A surface that mixes charged side chains, nonpolar patches and exposed backbone poses a chemical problem: a binder must cover the greasy parts without stranding the polar groups it takes away from water. Such a site, formed by helices and loops, was presented by a Mycobacteriales protein containing an antitoxin Xre/MbcA/ParS-like toxin-binding domain. The binder was a 120-residue nanobody. All structures and binding effects here are model predictions, and experiments might show something different.

Target sequence, possibly a single domain of the protein: MAADDPLSQQRVLFLADVFSRAQLAKWIGVSPSQTSRWASGEERPGPAAAPALIDLEHVYSRARLVWGGDSARIWMESANAFLGGARPLDVLLTDGPARVLQALDAEMWGGAA

Starting nanobody: QVQLQESGGGLVQAGGSLRLSCAASGSISSLSYMDWDRQAPGKQRELVATILSSGDKDYADSVKGRFTISRDNAKNTVYLQMNSLKPEDTAVYYCNAATRSGHRLSAIYWGQGTQVTVSS

Predicted complex (target, then binder):
Amino acid sequence: MAADDPLSQQRVLFLADVFSRAQLAKWIGVSPSQTSRWASGEERPGPAAAPALIDLEHVYSRARLVWGGDSARIWMESANAFLGGARPLDVLLTDGPARVLQALDAEMWGGAA
Amino acid sequence: QVQLQESGGGLVQAGGSLRLSCAASGSISSLSYMDWDRQAPGKQRELVATILSSGDKDYADSVKGRFTISRDNAKNTVYLQMNSLKPEDTAVYYCNAATRSGHRLSAIYWGQGTQVTVSS
């Protein structure tokens, strides 16, 4: 059903397993209890929160195509030369996915940054 | 711009206590959260404790009951009181803070880290 989109719950459960519920709550700017209600399916993320969750999943899933899950998360959390020494995760959270996807493409082409 | 100054790390025997401090200065009016992360050699970075601007707190399961995060608003300083320390608490502890504009973080700041070593 559109109002109870199961992809929304699955996205939150997936991201919480990778990054934790506490991290998601603080990044999105919601309470930990609200994140738990999203994970249980009791509540859906609203239009202000959903884009950030979608961006996180999109970038992480793209990175997983290059590396395994642990390596993809490590890449996102490590200083990145293409991003001027910033962590891809931090750039994603402040600027959105575009520059981070460019950094990932640089990794796939073997270009050093 | 926000600057973070960490202090309080060091060497301590198992069962002992340490208090970490992270003083924030600069353009701090829009801070959304401050937290402590840690990273042991060869391990993944993990969130230890966070305090939101609302005062809400959260802790990693591995430290609940032993660690307490607190904030002194007059000094713009966040503390991590670490009691009943175990060798597995050995790590570099990082202060992290973020500012917010609407539903998006506007900037994220990291301290340089402070070493905590717990000997058995």
């Amino acid at each position: 059903m559109a109002a109870d989109d199961p992809l929304s719950q699955q996205r939150v459960l997936f991201l919480a397993d990778v990054f934790s519920r506490a991290q998601l709550a603080k990044w999105i700017g919601v309470s930990p209890s609200q994140t738990s209600r999203w994970a249980s399916g009791e509540e859906r993320p609203g239009p202000a929160a959903a884009p950030a969750l979608i961006d996180l999943e999109h970038v992480y899933s793209r990175a997983r195509l290059v590396w395994g899950g642990d390596s993809a998360r490590i890449w996102m959390e490590s200083a990145n030369a293409f991003l001027g020494g910033a962590r891809p995760l931090d750039v994603l959270l402040t600027d959105g996915p575009a520059r981070v996807l460019q950094a990932l493409d640089a990794e796939m082409w073997g270009g050093a940054a | 711009q926000v600057q973070l100054q960490e202090s309080g790390g060091g060497l301590v025997q198992a069962g002992g206590s340490l208090r970490l401090s992270c003083a924030a200065s600069g353009s701090i009016s829009s801070l959304s959260y401050m937290d402590w992360d840690r990273q042991a050699p060869g391990k993944q970075r993990e969130l230890v404790a966070t305090i939101l601007s609302s005062g809400d707190k959260d802790y990693a399961d591995s430290v609940k009951g032993r660690f307490t995060i607190s904030r002194d608003n007059a000094k713009n300083t966040v503390y991590l009181q670490m009691n009943s320390l175990k060798p597995e608490d050995t790590a570099v502890y990082y202060c992290n803070a973020a500012t917010r504009s609407g539903h998006r973080l506007s900037a994220i700041y990291w301290g340089q880290g402070t070493q905590v070593t717990v000997s058995s």

Residues are numbered sequentially along each chain, without an antibody numbering scheme. At the outset, the nanobody's CDR1 met target K26, while CDR3 reached from the backbone of target K26 and W27 to the patch around L93 and T94. Framework residues also took part, with L47 against target Q23 and W110 against target R87 and D90. Each step mutated the template, the best nanobody so far, and was judged against it.

The first step was Y33F, in CDR1, where the tyrosine lay against target K26. The variant was predicted to bind much more weakly. It could not be placed on the target with confidence, so its contacts were unknown. Since phenylalanine lacks only the hydroxyl, that group presumably mattered, although the starting contacts did not show why.

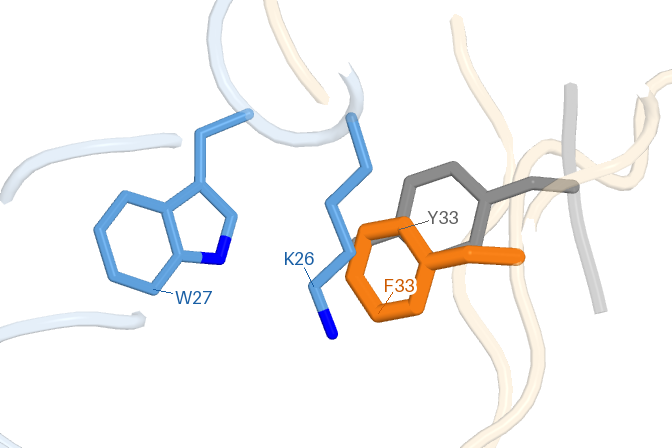
Y33F beside target K26 and W27, with the old side chain in gray, the new one in orange and target residues in blue. Only one of the repeated predictions is pictured each time, with dashes for its possible hydrogen bonds; the discussion ignores those that don't recur across predictions.

Y33S+D58S paired a smaller replacement for that tyrosine with a change in CDR2, where D58 grazed target A22 and P32. A large predicted loss followed, again with no reliable binding arrangement. Serine offers a hydroxyl but no ring to rest against the lysine, which may have been costly, though D58S could also have contributed.

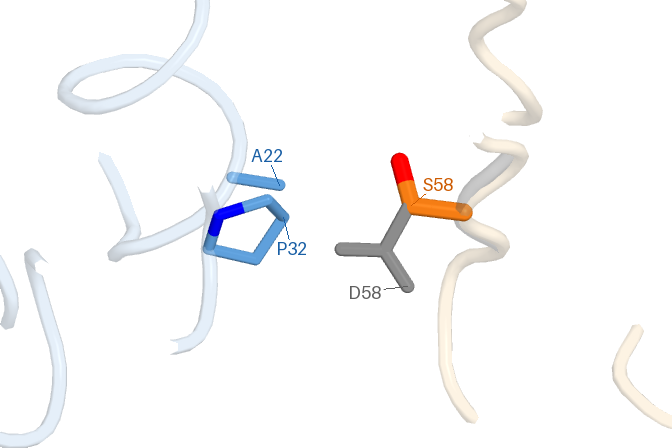
D58S near target A22 and P32, with the variant overlaid on the earlier design's pose.

D58Y+R100Y put tyrosines at the lightly engaged position 58 and in CDR3, where R100 hydrogen-bonded to the backbone of target K26 and W27. The pair was expected to hurt badly, and the complex became uncertain. Arginine has several hydrogen-bond donors at the end of a flexible chain, an arrangement well suited to backbone carbonyls that tyrosine probably could not imitate.

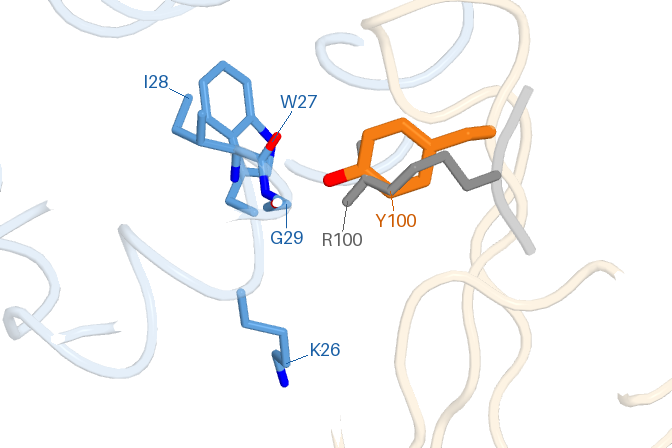
R100Y alongside target K26, W27, I28 and G29.

In R104I+S106R, an arginine was removed at one CDR3 position and introduced at another. R104 had rested on target T94, which S106 only brushed. This was a far poorer predicted binder, with no dependable placement. Net charge was unchanged, so the position of the charge or the shapes of the side chains likely mattered more than the total.

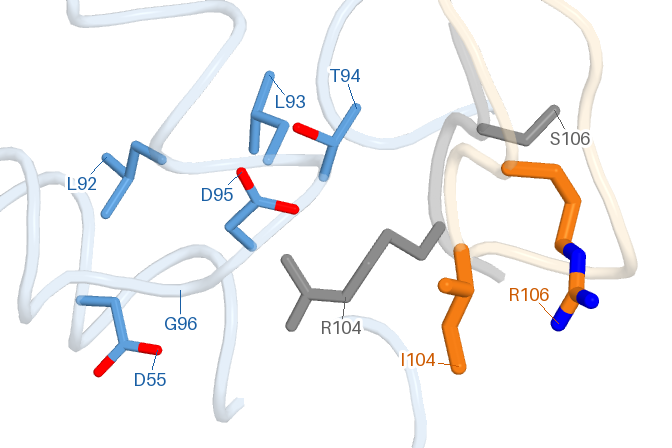
R104I and S106R with target D55 and L92 through G96.

Next came D58E+L105T, which lengthened the acid near target A22 and P32 and replaced a CDR3 leucine that lay on target L93. Predicted binding fell sharply, leaving the interface undefined. Leucine against leucine is a natural hydrophobic match, and the shorter, more polar threonine may have spoiled it, but its effect could not be separated from that of D58E.

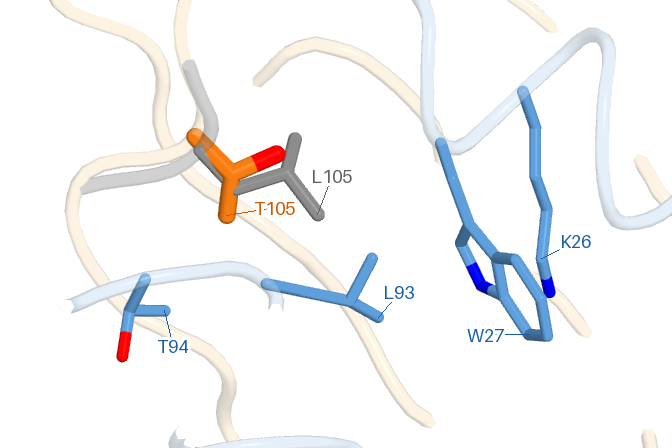
L105T near target K26, W27, L93 and T94, with the variant superimposed on the earlier design's pose.

R104Y+L105I changed the neighboring nanobody residues that covered target T94 and L93. The result was another large predicted loss, and no trustworthy complex emerged. Isoleucine is as hydrophobic as leucine but branches closer to the backbone, so the cause could have been altered shape at 105, the missing arginine at 104, or both.

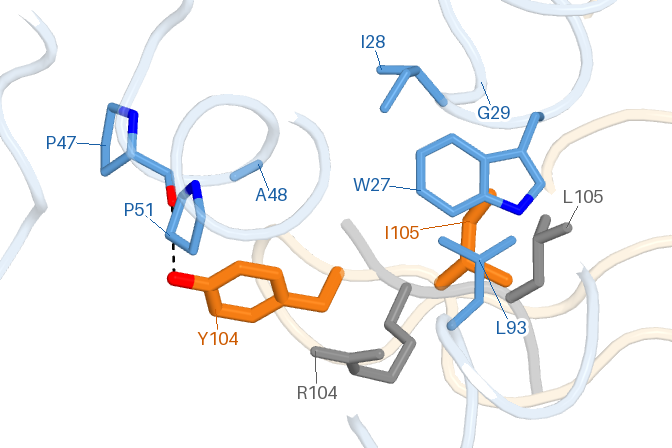
R104Y and L105I with target W27, I28, G29, P47, A48, P51 and L93.

A107P altered a CDR3 alanine that had only glancing contact with target T94. The mutation was expected to hurt severely, and the nanobody's position became doubtful. So small a contact hardly explained this. Proline restricts the backbone and removes its amide hydrogen, and may have distorted the loop carrying L105 and I108.

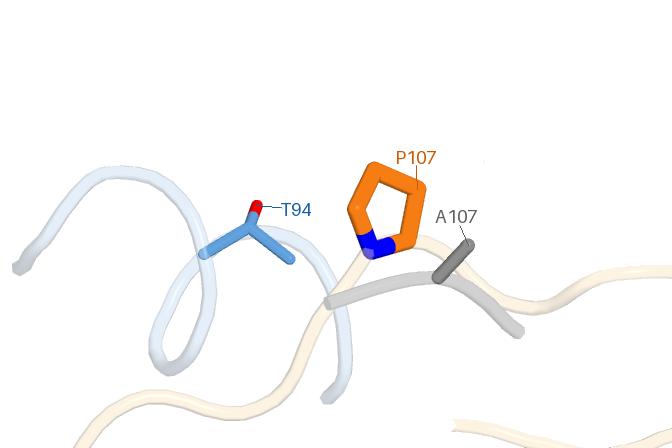
A107P next to target T94.

S101N+A107G removed the methyl group from the same alanine and replaced a CDR3 serine that had no lasting contact with the target. This variant was predicted to bind more tightly and became the template. N101 remained unengaged and G107 still only skimmed target T94, so their own contacts did not account for the gain. Glycine may have let the loop settle more favorably, although neither mutation was tried alone.

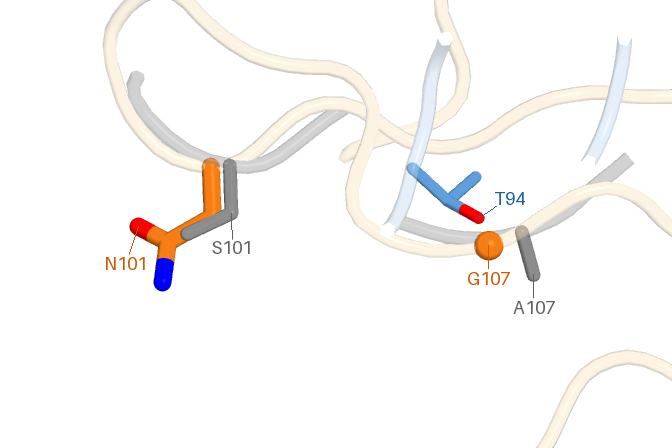
A107G and S101N, shown with target T94.

On this template, T50E+R100Q changed a CDR2 threonine at the fringe of target K26 and the arginine that now hydrogen-bonded to the backbone of target K26, W27 and I28. The combination was a much poorer predicted binder and lacked a credible binding geometry. Glutamine can donate hydrogen bonds, but it is shorter than arginine and uncharged. The new glutamate might also have been unfavorable, since the nanobody's D35 already paired with K26.

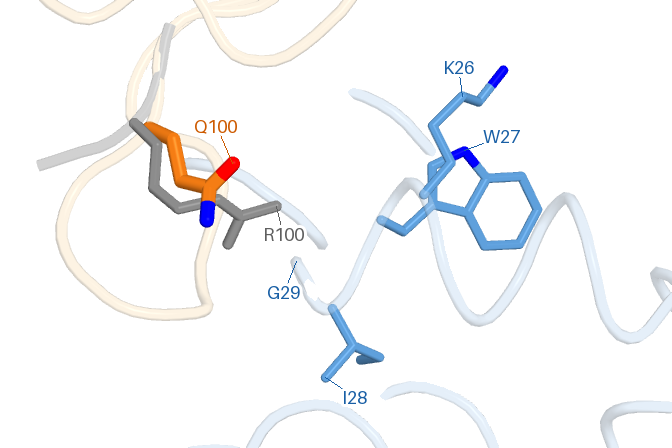
R100Q by target K26, W27, I28 and G29, with the variant placed on the earlier design's pose.

R104Y+I108Y introduced two aromatic rings into CDR3. In the current template, R104 formed a salt bridge with target D55, hydrogen-bonded to the backbone of L92 and leaned on T94, while I108 sat against target D90, L93 and T94. The predicted loss was large, and the binding mode was unresolved. Tyrosine cannot supply the salt bridge, and at 108 it may also have been too bulky.

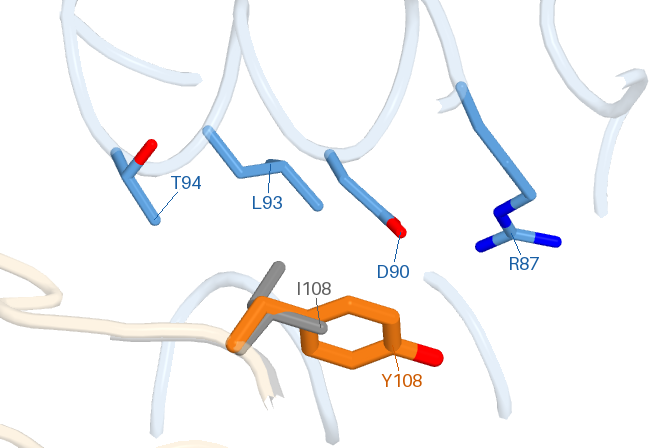
I108Y with target R87, D90, L93 and T94, the variant being overlaid on the earlier design's pose.

L52I+I108M exchanged hydrophobic residues at two positions: L52 in CDR2, which touched target K26, and I108, on target D90, L93 and T94. The nanobody was predicted to bind far more weakly, with no convincing fit. Both positions stayed nonpolar and similar in size, which suggested that exact shape counted at one or both.

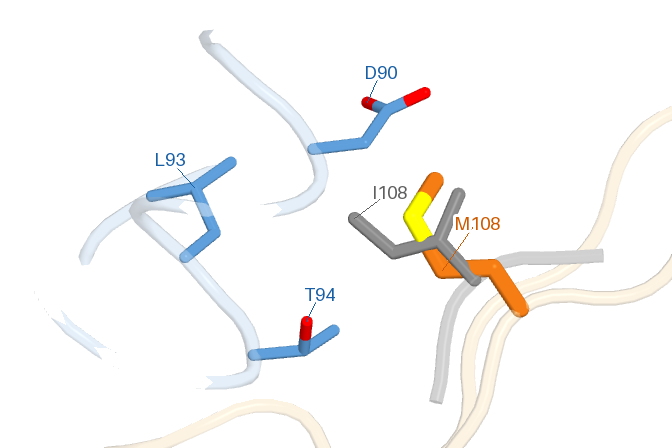
I108M against target D90, L93 and T94.

Y33L+G107L replaced the tyrosine, now lying against both target K26 and W27, and the glycine at the edge of target T94. These mutations were expected to hurt greatly, and the complex could not be modelled reliably. Leucine has neither the ring nor the hydroxyl of tyrosine, and at 107 it may have cost the loop room or flexibility.

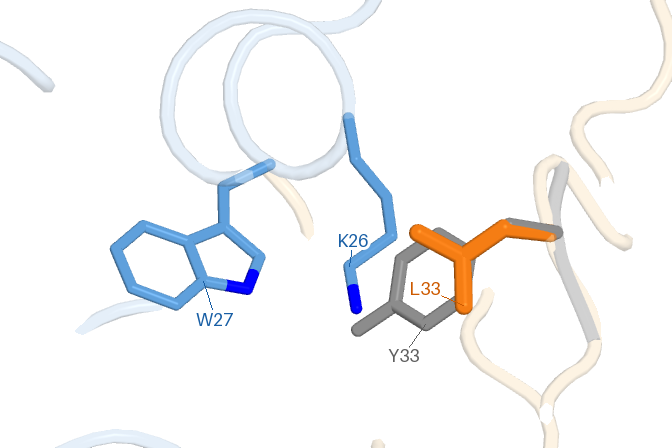
Y33L near target K26 and W27, with the variant superimposed on the earlier design's pose.

D56I+K57I substituted isoleucines for two charged CDR2 residues, neither of which touched the target consistently. The step brought a predicted gain, and both mutations were carried forward. I56 now rested on target P32, while I57 stayed clear of the interface. A nonpolar side chain suits the hydrocarbon ring of proline, making this contact a plausible explanation, though a contribution from K57I could not be excluded.

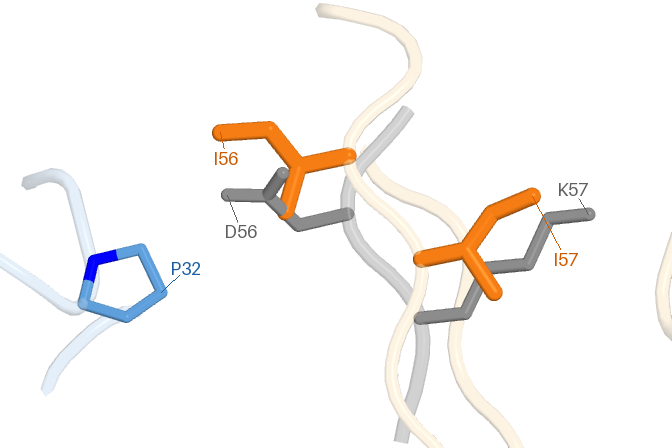
D56I and K57I, shown with target P32.

R100W was then made alone, replacing the arginine that engaged the backbone of target K26, W27 and I28. Predicted binding dropped steeply, and no well-defined complex remained. Here the loss could be assigned to position 100. Like tyrosine and glutamine before it, tryptophan probably lacked arginine's combination of reach, charge and hydrogen-bond donors.

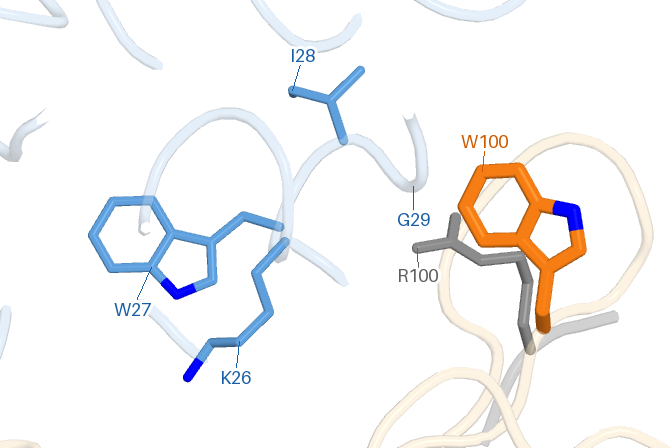
R100W beside target K26, W27, I28 and G29.

T50Y enlarged the CDR2 threonine that just reached target K26. It gave a better predicted binder, which became the new template. Y50 packed against target A22 and K26, and the ring likely filled space that threonine had left open along the lysine's hydrocarbon stem. Other contacts shifted too: the nanobody's L52 gained target G29, I56 moved from target P32 to S31, and R100 gave up its hydrogen bond to the K26 backbone.

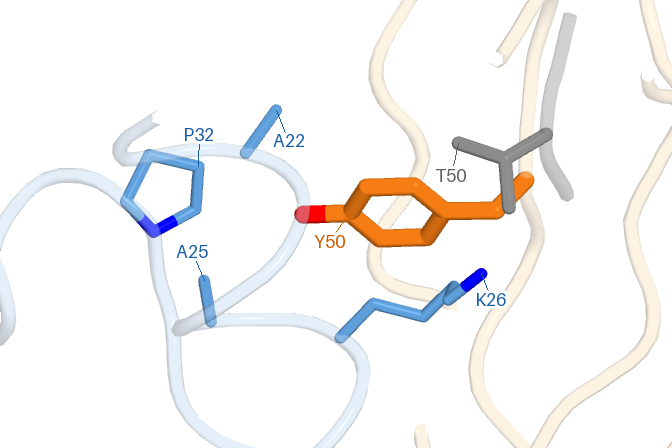
T50Y with target A22, A25, K26 and P32.

D35Q neutralized and lengthened the CDR1 aspartate that lay against target K26 and formed a salt bridge with it. The outcome was a large predicted loss. Q35 still hydrogen-bonded to K26, but the contacts of L52 with target G29 and of I56 with target S31 disappeared. A neutral hydrogen bond was apparently a poor substitute for an opposite charge beside a lysine so closely surrounded by the nanobody.

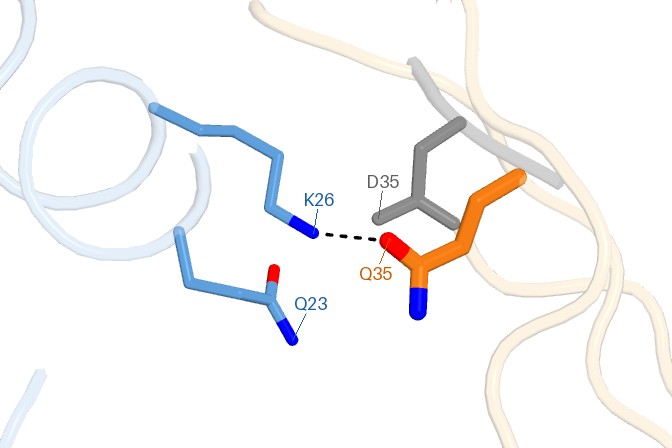
D35Q near target Q23 and K26.

Y50T+L105I restored threonine in place of the tyrosine on target A22 and K26, and changed the leucine on target L93. This variant was predicted to bind much more weakly. T50 made only marginal contact with K26, while I105 touched target W27 as well as L93. I56 returned to target P32 and R100 regained the K26 backbone, but L52 lost target G29 and R104 no longer packed on target T94. Removing the ring probably explained part of the loss, and isoleucine may have added to it by disturbing the neighboring R104.

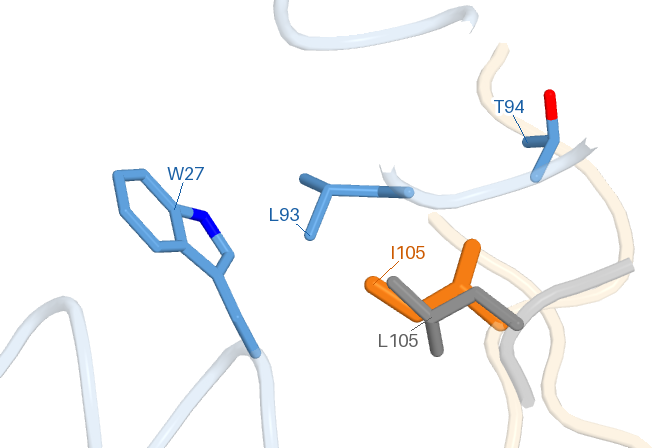
L105I with target W27, L93 and T94.

H103I+R104F made two CDR3 residues hydrophobic. H103 had rested on target A48, and R104 had engaged target D55, L92 and T94. The pair proved a far poorer predicted binder. I103 kept the contact with A48, whereas F104 held no stable contact with the target. The missing salt bridge and backbone hydrogen bond were the likeliest cause, consistent with the earlier variants carrying isoleucine or tyrosine at 104, although that position was never mutated alone.

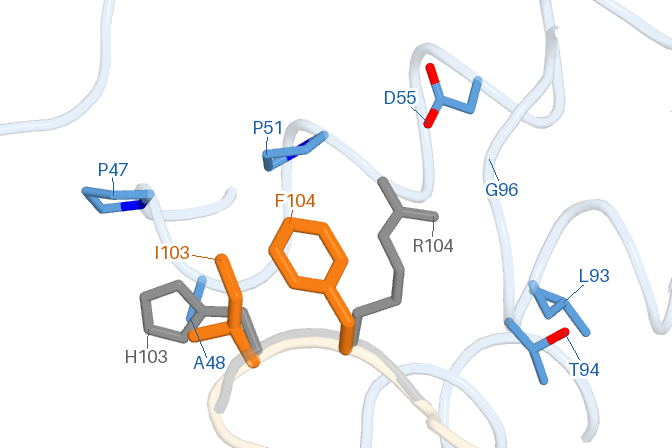
R104F and H103I with target P47, A48, P51, D55, L93, T94 and G96.

The best design overall was therefore T50Y+D56I+K57I+S101N+A107G. It had a confidently modelled interface and was predicted to bind far more tightly than the starting nanobody.

Final nanobody: QVQLQESGGGLVQAGGSLRLSCAASGSISSLSYMDWDRQAPGKQRELVAYILSSGIIDYADSVKGRFTISRDNAKNTVYLQMNSLKPEDTAVYYCNAATRNGHRLSGIYWGQGTQVTVSS

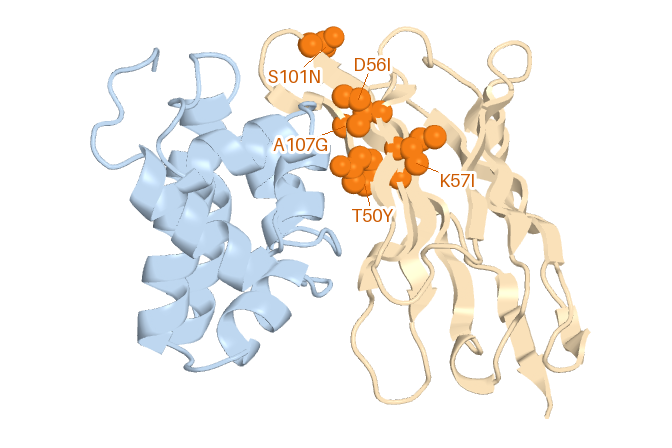
The whole final complex, with the target in pale blue, the nanobody in pale orange and side chains that differ from the start as orange spheres.

For this target, the predictions favored enclosing K26 with an acid for its charge and packing partners for its stem: the nanobody's D35, with Y33, Y50 and L52. They favored arginine at 100, for the backbone of target W27 and I28, and probably at 104, for target D55 and the L92 backbone. The patch around target L93 and T94 appeared to prefer the shapes of L105 and I108, with framework W110 alongside on target R87 and D90. On less direct evidence, a nonpolar residue suited position 56, near target S31 and P32, and a small residue suited 107.

The predictions argued against neutralizing D35, replacing either arginine with an aromatic or other uncharged residue, putting proline at 107, or assuming that a conservative swap such as Y33F was safe. The predicted gains all came from nanobody positions that had touched the target lightly or not at all, while the side chains already carrying the interface were kept.